The target is a DUF2384 domain-containing protein from Gammaproteobacteria: MSLPHPGRAEVMTQAVTRASEMMGLAPAELAKTLGLSRASISRMQHGRYLLSEESKSWELGALHVRLFRSLDAITAGDEQSLRAWMRNNNTDLHAVPAEYIQSVSGLAETVSYVDSYRARV

The starting binder is a nanobody, with residues numbered sequentially from 1: EVQLVESGGGLVQAGGSLRLSCAASGSISGIGAMGWYRQAPGKQRVVVASILSSGDTDYSNSVKGRFTISRDNAKNTVYLQMNSLKPEDTAVYYCWLTSRTADYYWGQGTQVTVSS

Predicted starting complex, target first:
């Protein structure tokens, strides 16, 4: 591991970890969202696991990070507002976002929804 | 810069079939998930189907069993085979993809119209 040039796996893993923390996801919810075991999530959150670039968890992680970036933009960095958005029933999605993103289709729809809202703002 | 070009839309009678294609081109450092949304007039865009580079798929309940998503990783292309089409499937269909660096792209859409 090179200190001046972190690898792609380290960068993605740190981004996913931070995004999940900012969105207030419980480890079990993140495990379902990324298709990983709860043990792997625990290791990831303590810096002892890297997402594999060739895995489905990387692809799901990319969507997860995109969701966070879009939400962060529309909440202007307000963590409390971002967490509340994730936990409140969304009448347009007909779901609680933190639960809905636990499937690939729900995650993709949620990203698309927030991106379209962001474009209006 | 990534460009997505959808094709294969058109007018079809209820019970018919269409196959949509979407090719990605441009400077792509890696493609992750791909999929399709649709938007009917006056409604929000909703997910139809998604596919990971592994081949794992997910479908909305309204199309499950009728639509099949597939991809050709060598051609950076995603497909949607739509069978047993119903008037409620009438919409503009958009493809989307994510890069492995968390960038998100979508296309211009292709119209699908299903007459009764």
């Amino acid at each position: 591991m090179s200190l001046p040039h972190p690898g792609r796996a380290e960068v993605m893993t740190q981004a996913v970890t931070r995004a999940s923390e900012m969105m207030g996801l419980a480890p079990a919810e993140l495990a379902k969202t990324l298709g990983l075991s709860r043990a792997s999530i625990s290791r990831m959150q303590h810096g002892r696991y890297l997402l594999s670039e060739e895995s489905k968890s990387w692809e799901l992680g990319a969507l997860h990070v995109r969701l966070f970036r879009s939400l962060d933009a529309i909440t202007a960095g307000d963590e409390q507002s971002l967490r509340a958005w994730m936990r409140n029933n969304n009448t347009d999605l007909h779901a609680v976002p933190a639960e809905y993103i636990q499937s690939v289709s729900g995650l993709a729809e949620t990203v698309s929804y927030v991106d379209s809202y962001r474009a209006r703002v | 810069e990534v460009q997505l070009v959808e094709s294969g839309g058109g007018l079809v009678q209820a019970g018919g079939s269409l196959r949509l294609s979407c090719a990605a081109s441009g400077s792509i450092s890696g493609i992750g998930a791909m999929g399709w949304y649709r938007q009917a007039p006056g409604k929000q865009r909703v997910v139809v189907a998604s596919i990971l580079s592994s081949g794992d798929t997910d479908y909305s309940n309204s199309v499950k069993g009728r639509f099949t998503i597939s991809r050709d990783n060598a051609k950076n292309t995603v497909y949607l085979q739509m069978n047993s089409l119903k008037p409620e499937d009438t919409a503009v269909y958009y493809c989307w993809l994510t890069s492995r660096t968390a960038d998100y792209y979508w296309g211009q859409g292709t119209q699908v119209t299903v007459s009764s």

Nothing here was measured in a laboratory: the structures, and every effect on binding, are a model's predictions.

## Step 1: Arg100

What would you expect if lysine in place of Arg100 were applied to the binder and then tested against the target?

Prediction: expect much stronger binding, probably. Arg100 sits in CDR3. Its side chain hydrogen-bonds to the backbone of the target's Glu53 and forms a salt bridge with Glu59, while its own backbone hydrogen-bonds to Trp58. Lys100 keeps all of this and also rests against Trp58. Elsewhere, the binder's Trp96 and Tyr104 now reach the target's Leu63. A likely reason is that lysine keeps the positive charge this acidic patch favors while settling better against Trp58. The template now carries Lys100.

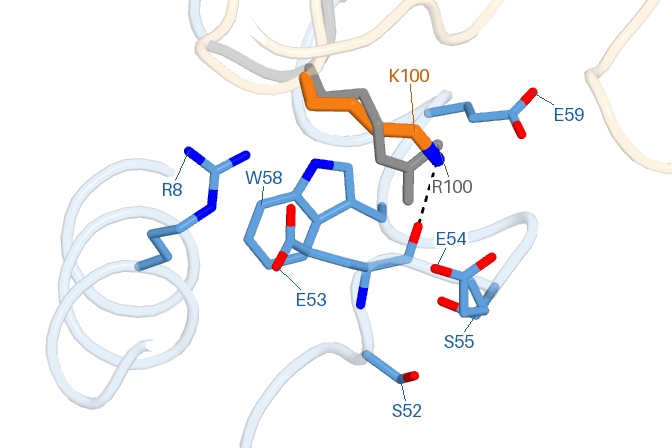
Lysine (orange) in place of Arg100 (gray), with the target's Arg8, Ser52, Glu53, Glu54, Ser55, Trp58 and Glu59 in blue. These views use one predicted model apiece and draw its polar contacts as dashes; the discussion ignores those that don't recur across predictions.

## Step 2: Ala33

Would you expect proline in place of Ala33 to loosen this binder's hold on the target?

Prediction: yes, it loosens it a great deal. Ala33, in CDR1, makes only light contact with the target's Glu59 and Leu63. With Pro33 the model can't place the binder with confidence, so there are no new contacts to compare, and the old ones don't explain so large a drop. The template keeps Ala33.

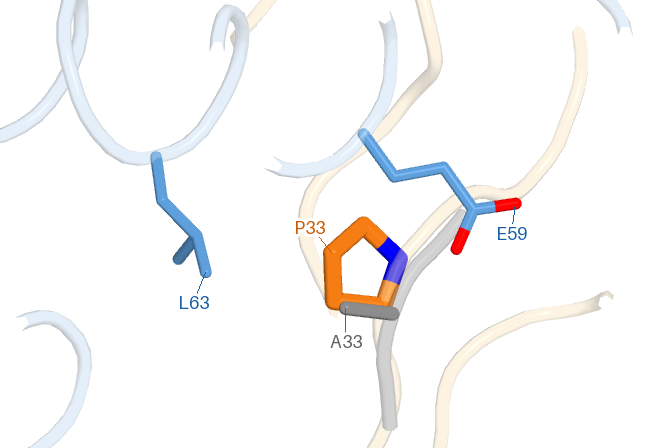
Proline in place of Ala33, with the target's Glu59 and Leu63.

## Step 3: Ser99

Could arginine in place of Ser99 boost the affinity of the binder for the target?

Prediction: no, it likely reduces binding. Ser99, in CDR3, just brushes the target's Ala62, and Arg99 does no more than that. Around it, the binder's Gln44 gains contact with Tyr113 and Asp58 gains a side-chain hydrogen bond to the backbone of Val104, but Lys100 loses its salt bridge with Glu59. Perhaps a long, charged side chain simply finds no partner beside a small nonpolar alanine. Ser99 stays.

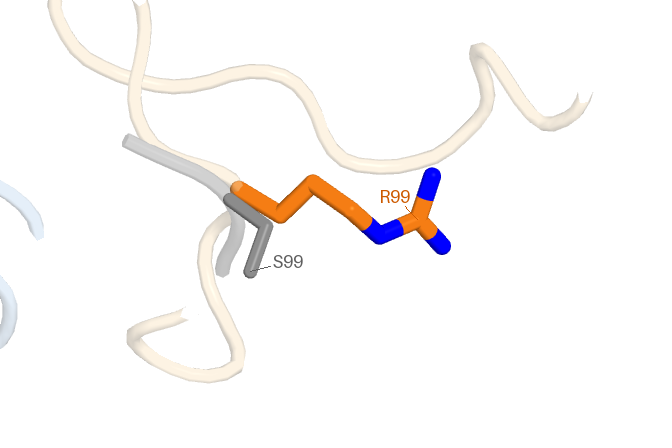
Arginine in place of Ser99, where no target residue is close enough to be drawn.

## Step 4: Asp56

Would glutamate in place of Asp56 hurt how this binder sticks to the target?

Prediction: yes, it's predicted to hurt. Asp56, in CDR2, lies against the target's Lys56 and forms a salt bridge with it. Glu56 keeps the salt bridge but loses the close packing. Two CDR3 contacts also go: Trp96 with Leu63, and Lys100's salt bridge with Glu59. The charge is the same, so the extra length of glutamate may be what fits less well. The template keeps Asp56.

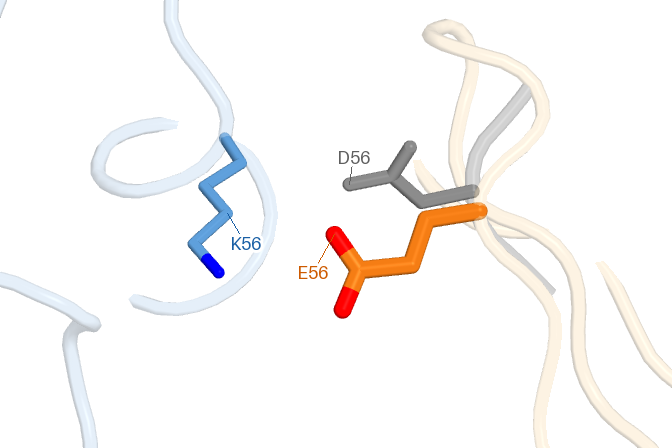
Glutamate in place of Asp56, with the target's Lys56.

## Step 5: Tyr59

After the mutation to aspartate in place of Tyr59, is binding to the target going down?

Prediction: yes, it goes down. Tyr59, at the end of CDR2, only grazes the target's Ser105, and so does Asp59. The listed contacts therefore don't account for the loss. The swap does trade a large aromatic ring for a small negative charge, but how that weakens the predicted binding remains open. Tyr59 stays.

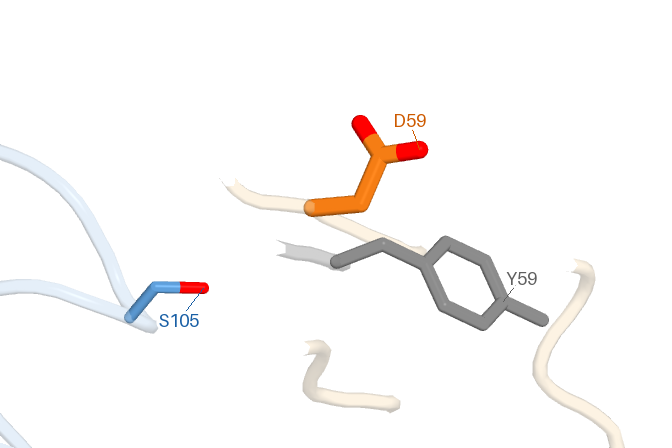
Aspartate in place of Tyr59, with the target's Ser105.

## Step 6: Ser99 again

What would you expect if glutamate in place of Ser99 were tested against the target?

Prediction: expect much weaker binding, likely. Ser99 still has only its slight touch on the target's Ala62, and with Glu99 the model finds no trustworthy placement. Arginine failed here with the opposite charge, so the inference is that this spot dislikes a large charged side chain of either sign. The template is unchanged.

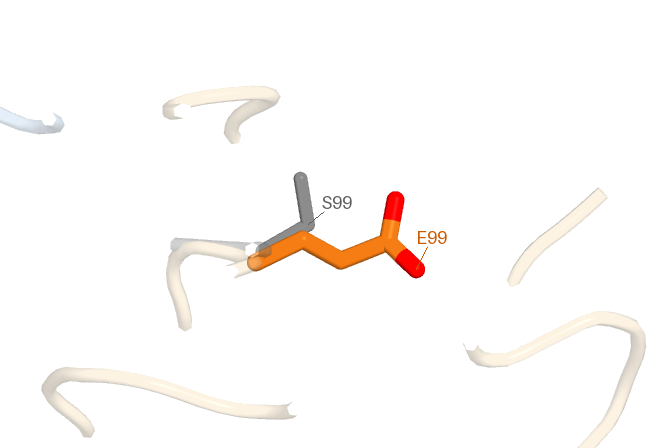
Glutamate in place of Ser99, laid onto the earlier design's pose, where no target residue is close enough to be drawn.

## Step 7: Gly32 and Ala102

Would you expect alanine in place of Gly32, together with glycine in place of Ala102, to loosen this binder's hold on the target?

Prediction: yes, it loosens it severely. Gly32, in CDR1, lightly touches the target's Glu59. Ala102, in CDR3, nestles against Ala62 and Val65. With both mutations, no reliable complex emerges. Gly102 does lack the small nonpolar side chain that met Ala62 and Val65, which may matter, but the two mutations were never separated, so neither can take the blame alone. Both original residues stay.

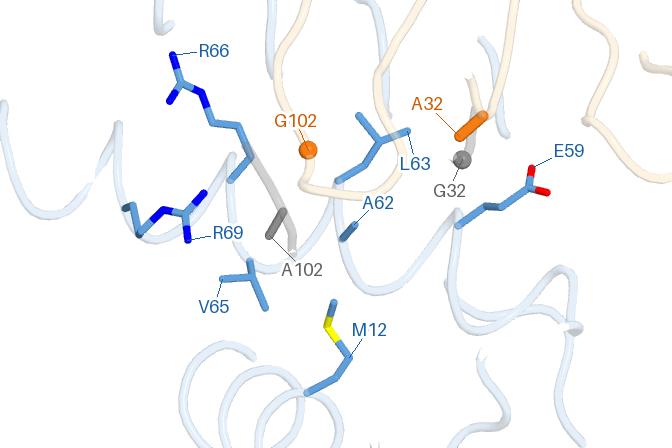
Glycine in place of Ala102 and alanine in place of Gly32, with the target's Met12, Glu59, Ala62, Leu63, Val65, Arg66 and Arg69.

## Step 8: Ala33 again

Could threonine in place of Ala33 boost the affinity of the binder for the target?

Prediction: no, it likely reduces binding sharply. Ala33 offers its light touch to the target's Glu59 and Leu63, and Thr33 leaves the model without a dependable pose. As with proline, the contacts give no clear reason. All we can say is that neither replacement, made alone, is tolerated in this template. Ala33 remains.

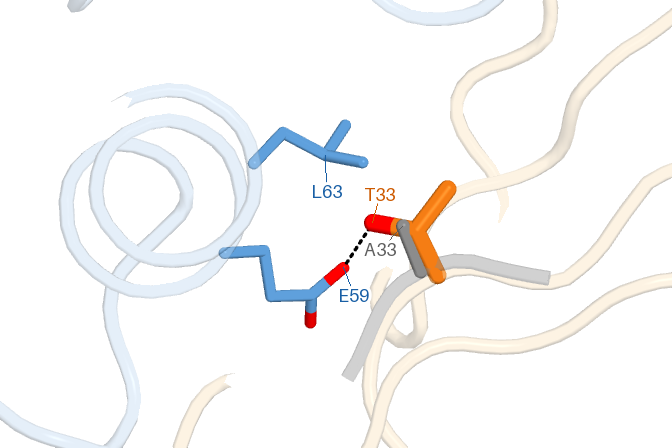
Threonine in place of Ala33, with the target's Glu59 and Leu63.

## Step 9: Thr98

Would valine in place of Thr98 hurt how this binder sticks to the target?

Prediction: no, it should help, actually. Thr98, in CDR3, packs against the target's Leu63. Val98 covers both Leu63 and Ala62. There is a price: Trp96 and Tyr104 let go of Leu63, and Lys100 loses its salt bridge with Glu59, though Tyr104 now meets Asp115. The probable reason is polarity, since valine is close to threonine in size but wholly nonpolar, like the surface it faces. The template now carries Val98 as well as Lys100.

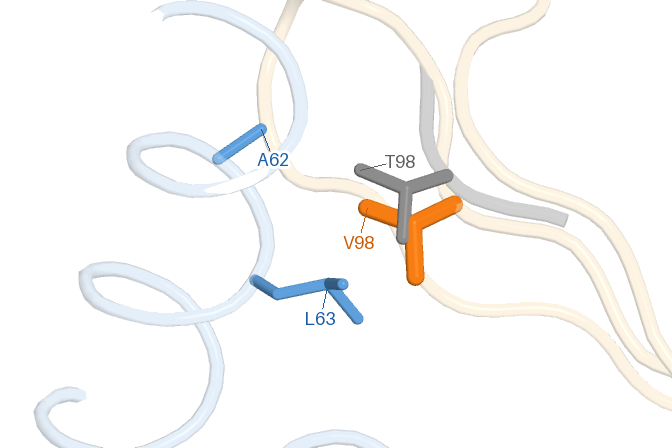
Valine in place of Thr98, with the target's Ala62 and Leu63.

## Step 10: Ala33 and Asp58

After proline in place of Ala33 and serine in place of Asp58, made together, is binding to the target going down?

Prediction: no, it goes up instead. Pro33 now packs firmly on the target's Glu59 and Leu63. In CDR2, Asp58 had hydrogen-bonded through its side chain to Ser105, both side chain and backbone, and had packed on Val104 and Ser105. Ser58 keeps only the packing on Val104. Proline failed alone in an earlier template, so context seems to matter, but Ser58 was not tried alone and the gain belongs to the pair. Both are carried forward.

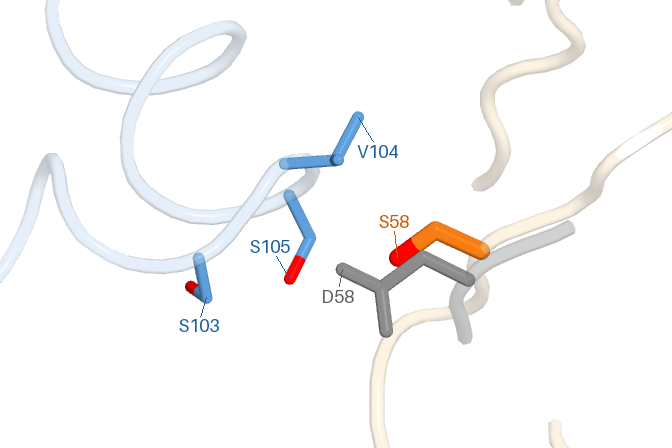
Serine in place of Asp58, with the target's Ser103, Val104 and Ser105.

## Step 11: Asp56 again

What would you expect if serine in place of Asp56 were tested against the target?

Prediction: expect much weaker binding, likely. Asp56 packs on the target's Lys56 and holds it in a salt bridge. Ser56 hardly reaches it, and Lys100 also loses its side-chain hydrogen bond to the backbone of Glu53. The simplest inference is that a neutral side chain can't answer the positive charge of Lys56. Asp56 stays.

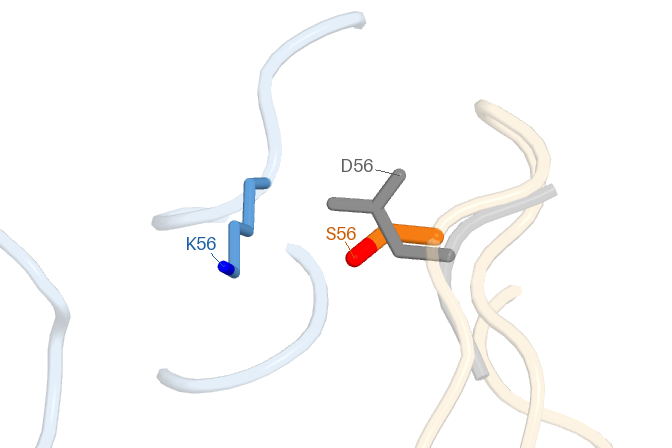
Serine in place of Asp56, with the target's Lys56.

## Step 12: Lys100

Would you expect asparagine in place of Lys100 to loosen this binder's hold on the target?

Prediction: yes, it loosens it badly. Lys100 reaches the target's Glu53, packing on it and hydrogen-bonding to its backbone, and also packs on Trp58. Asn100 keeps the contacts with Trp58, including the one from its own backbone, but loses both with Glu53. Ser58's new contact with the target's Ser105 doesn't make up for it. Asparagine is shorter and uncharged, which probably explains the loss. Lys100 stays.

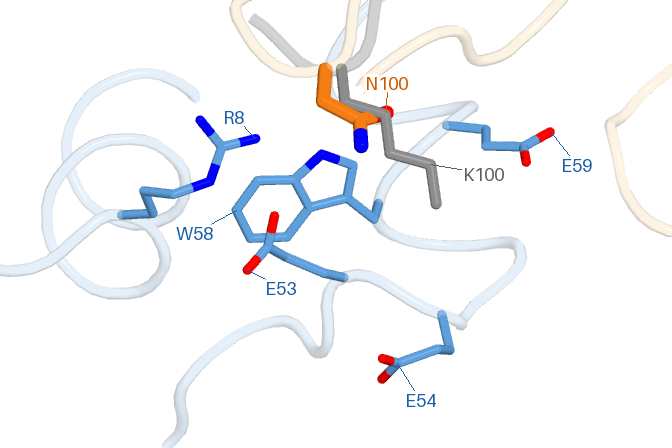
Asparagine in place of Lys100, with the target's Arg8, Glu53, Glu54, Trp58 and Glu59.

## Step 13: Ser29

Could valine in place of Ser29 boost the affinity of the binder for the target?

Prediction: no, binding likely stays level. Ser29, in CDR1, hydrogen-bonds through its backbone to the target's Arg8. Val29 loses that bond and only skims Arg8. This suggests the bond contributes little to the predicted binding. With nothing gained, the template keeps Ser29.

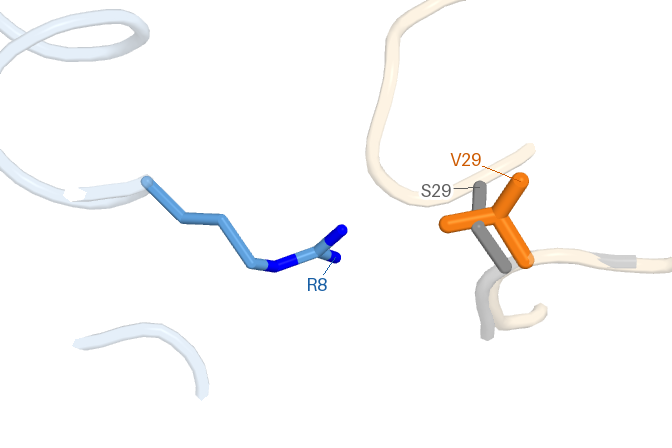
Valine in place of Ser29, with the target's Arg8.

## Step 14: Thr57

Would alanine in place of Thr57 hurt how this binder sticks to the target?

Prediction: no, it should help. Position 57, in CDR2, has no steady contact with the target before or after, so any benefit must be indirect. In the new model, Arg45 hydrogen-bonds through its side chain to Ser112, both side chain and backbone, and Leu52 reaches Leu60. Why Ala57 would bring this about, the contacts don't say. The template now carries Ala57.

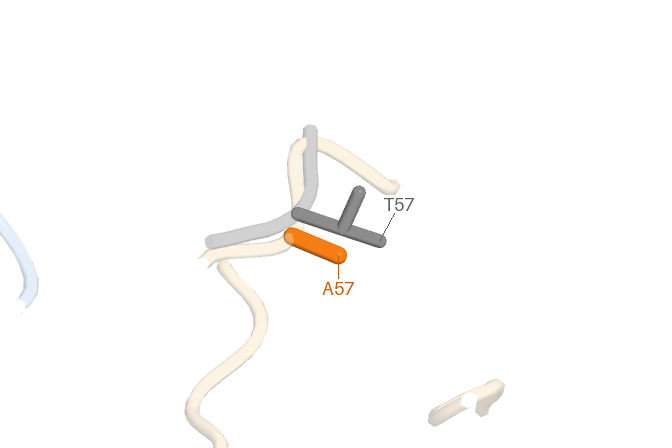
Alanine in place of Thr57, where no target residue is close enough to be drawn.

## Step 15: Ser58 and Lys100

After glycine in place of Ser58 and glutamate in place of Lys100, made together, is binding to the target going down?

Prediction: yes, it goes far down. Ser58 packs on the target's Val104 and Ser105, while Gly58 only skims Ser105. Glu100 keeps its contacts with Trp58 and gains a salt bridge with Arg8, but loses those with Glu53. Asp103 and Tyr104 find new partners in Arg69 and Val111, yet Arg45 drops its hydrogen bonds to Ser112, and Val47 its backbone bond to Glu109. A negative charge near the target's Glu53 and Glu59 is a plausible culprit, though the pair was not separated. Neither mutation is kept.

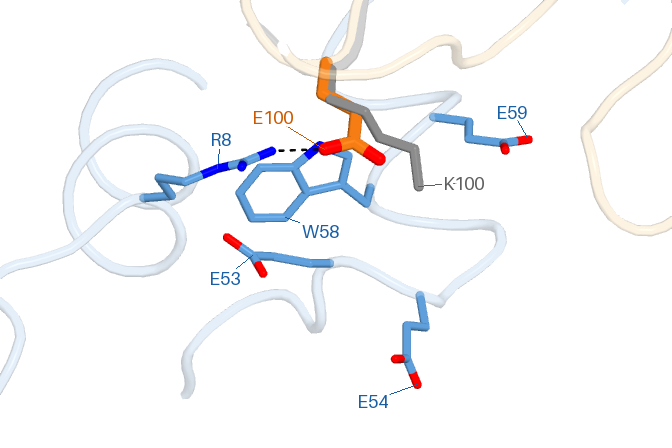
Glutamate in place of Lys100, with the target's Arg8, Glu53, Glu54, Trp58 and Glu59.

## Step 16: Leu52

What would you expect if tyrosine in place of Leu52 were tested against the target?

Prediction: expect much weaker binding, probably. Leu52, in CDR2, packs on the target's Lys56, Glu59 and Leu60. Tyr52 keeps all three and adds Val104, but the whole pose shifts. Pro33 loses Leu63, and Arg45 loses its hydrogen bond to the backbone of Ser112 and its packing on Ser116, while Tyr104 gains Ser112. Perhaps the bulkier ring buys its own contacts by disturbing its neighbors'. Leu52 stays.

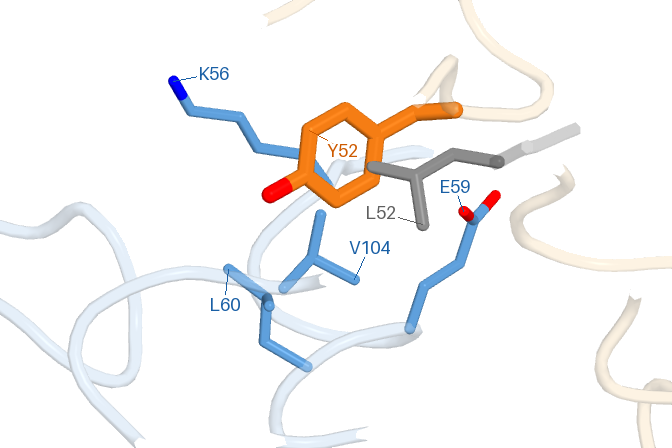
Tyrosine in place of Leu52, with the target's Lys56, Glu59, Leu60 and Val104.

## Where the template ends up

The best predicted design is the template from step 14, with Lys100, Val98, Pro33, Ser58 and Ala57. Its predicted binding is far stronger than the starting binder's: EVQLVESGGGLVQAGGSLRLSCAASGSISGIGPMGWYRQAPGKQRVVVASILSSGDASYSNSVKGRFTISRDNAKNTVYLQMNSLKPEDTAVYYCWLVSKTADYYWGQGTQVTVSS

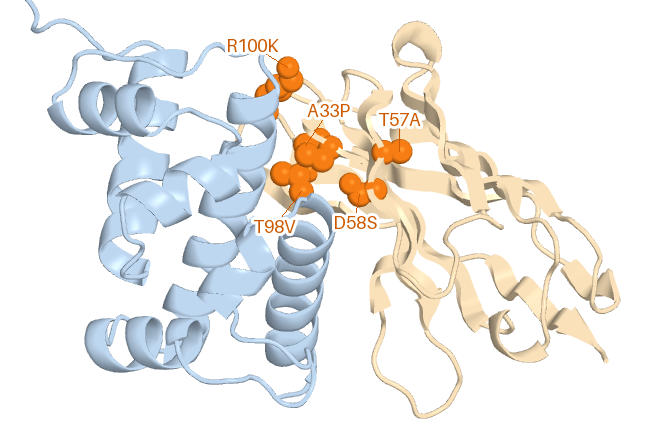
The whole complex, with the target in pale blue, the binder in pale orange, and the side chains that differ from the start as orange spheres.

## What does this target want from a binder?

The predictions favor a positive side chain at position 100, reaching Glu53 and resting on Trp58. Lysine beats arginine, asparagine does badly, and glutamate fails in company with Gly58. Lysine's salt bridge with Glu59 is less telling, since it vanished in a step that improved the prediction.

At position 56, they favor aspartate facing the target's Lys56: glutamate is worse, and neutral serine much worse. At 98, nonpolar valine suits Ala62 and Leu63. At 52, leucine is preferred to bulkier tyrosine.

Position 33 depends on context: proline is favored alongside Ser58, but alone in an earlier template it failed, as did threonine. Ser99 is best left small and uncharged, and Tyr59 should not become aspartate. Ala57 helps without touching the target, and position 29 tolerates change. Gly32 and Ala102 were altered only together, so their separate roles remain unknown. Arg45 and Val47 also make contacts in the final model, but neither was mutated.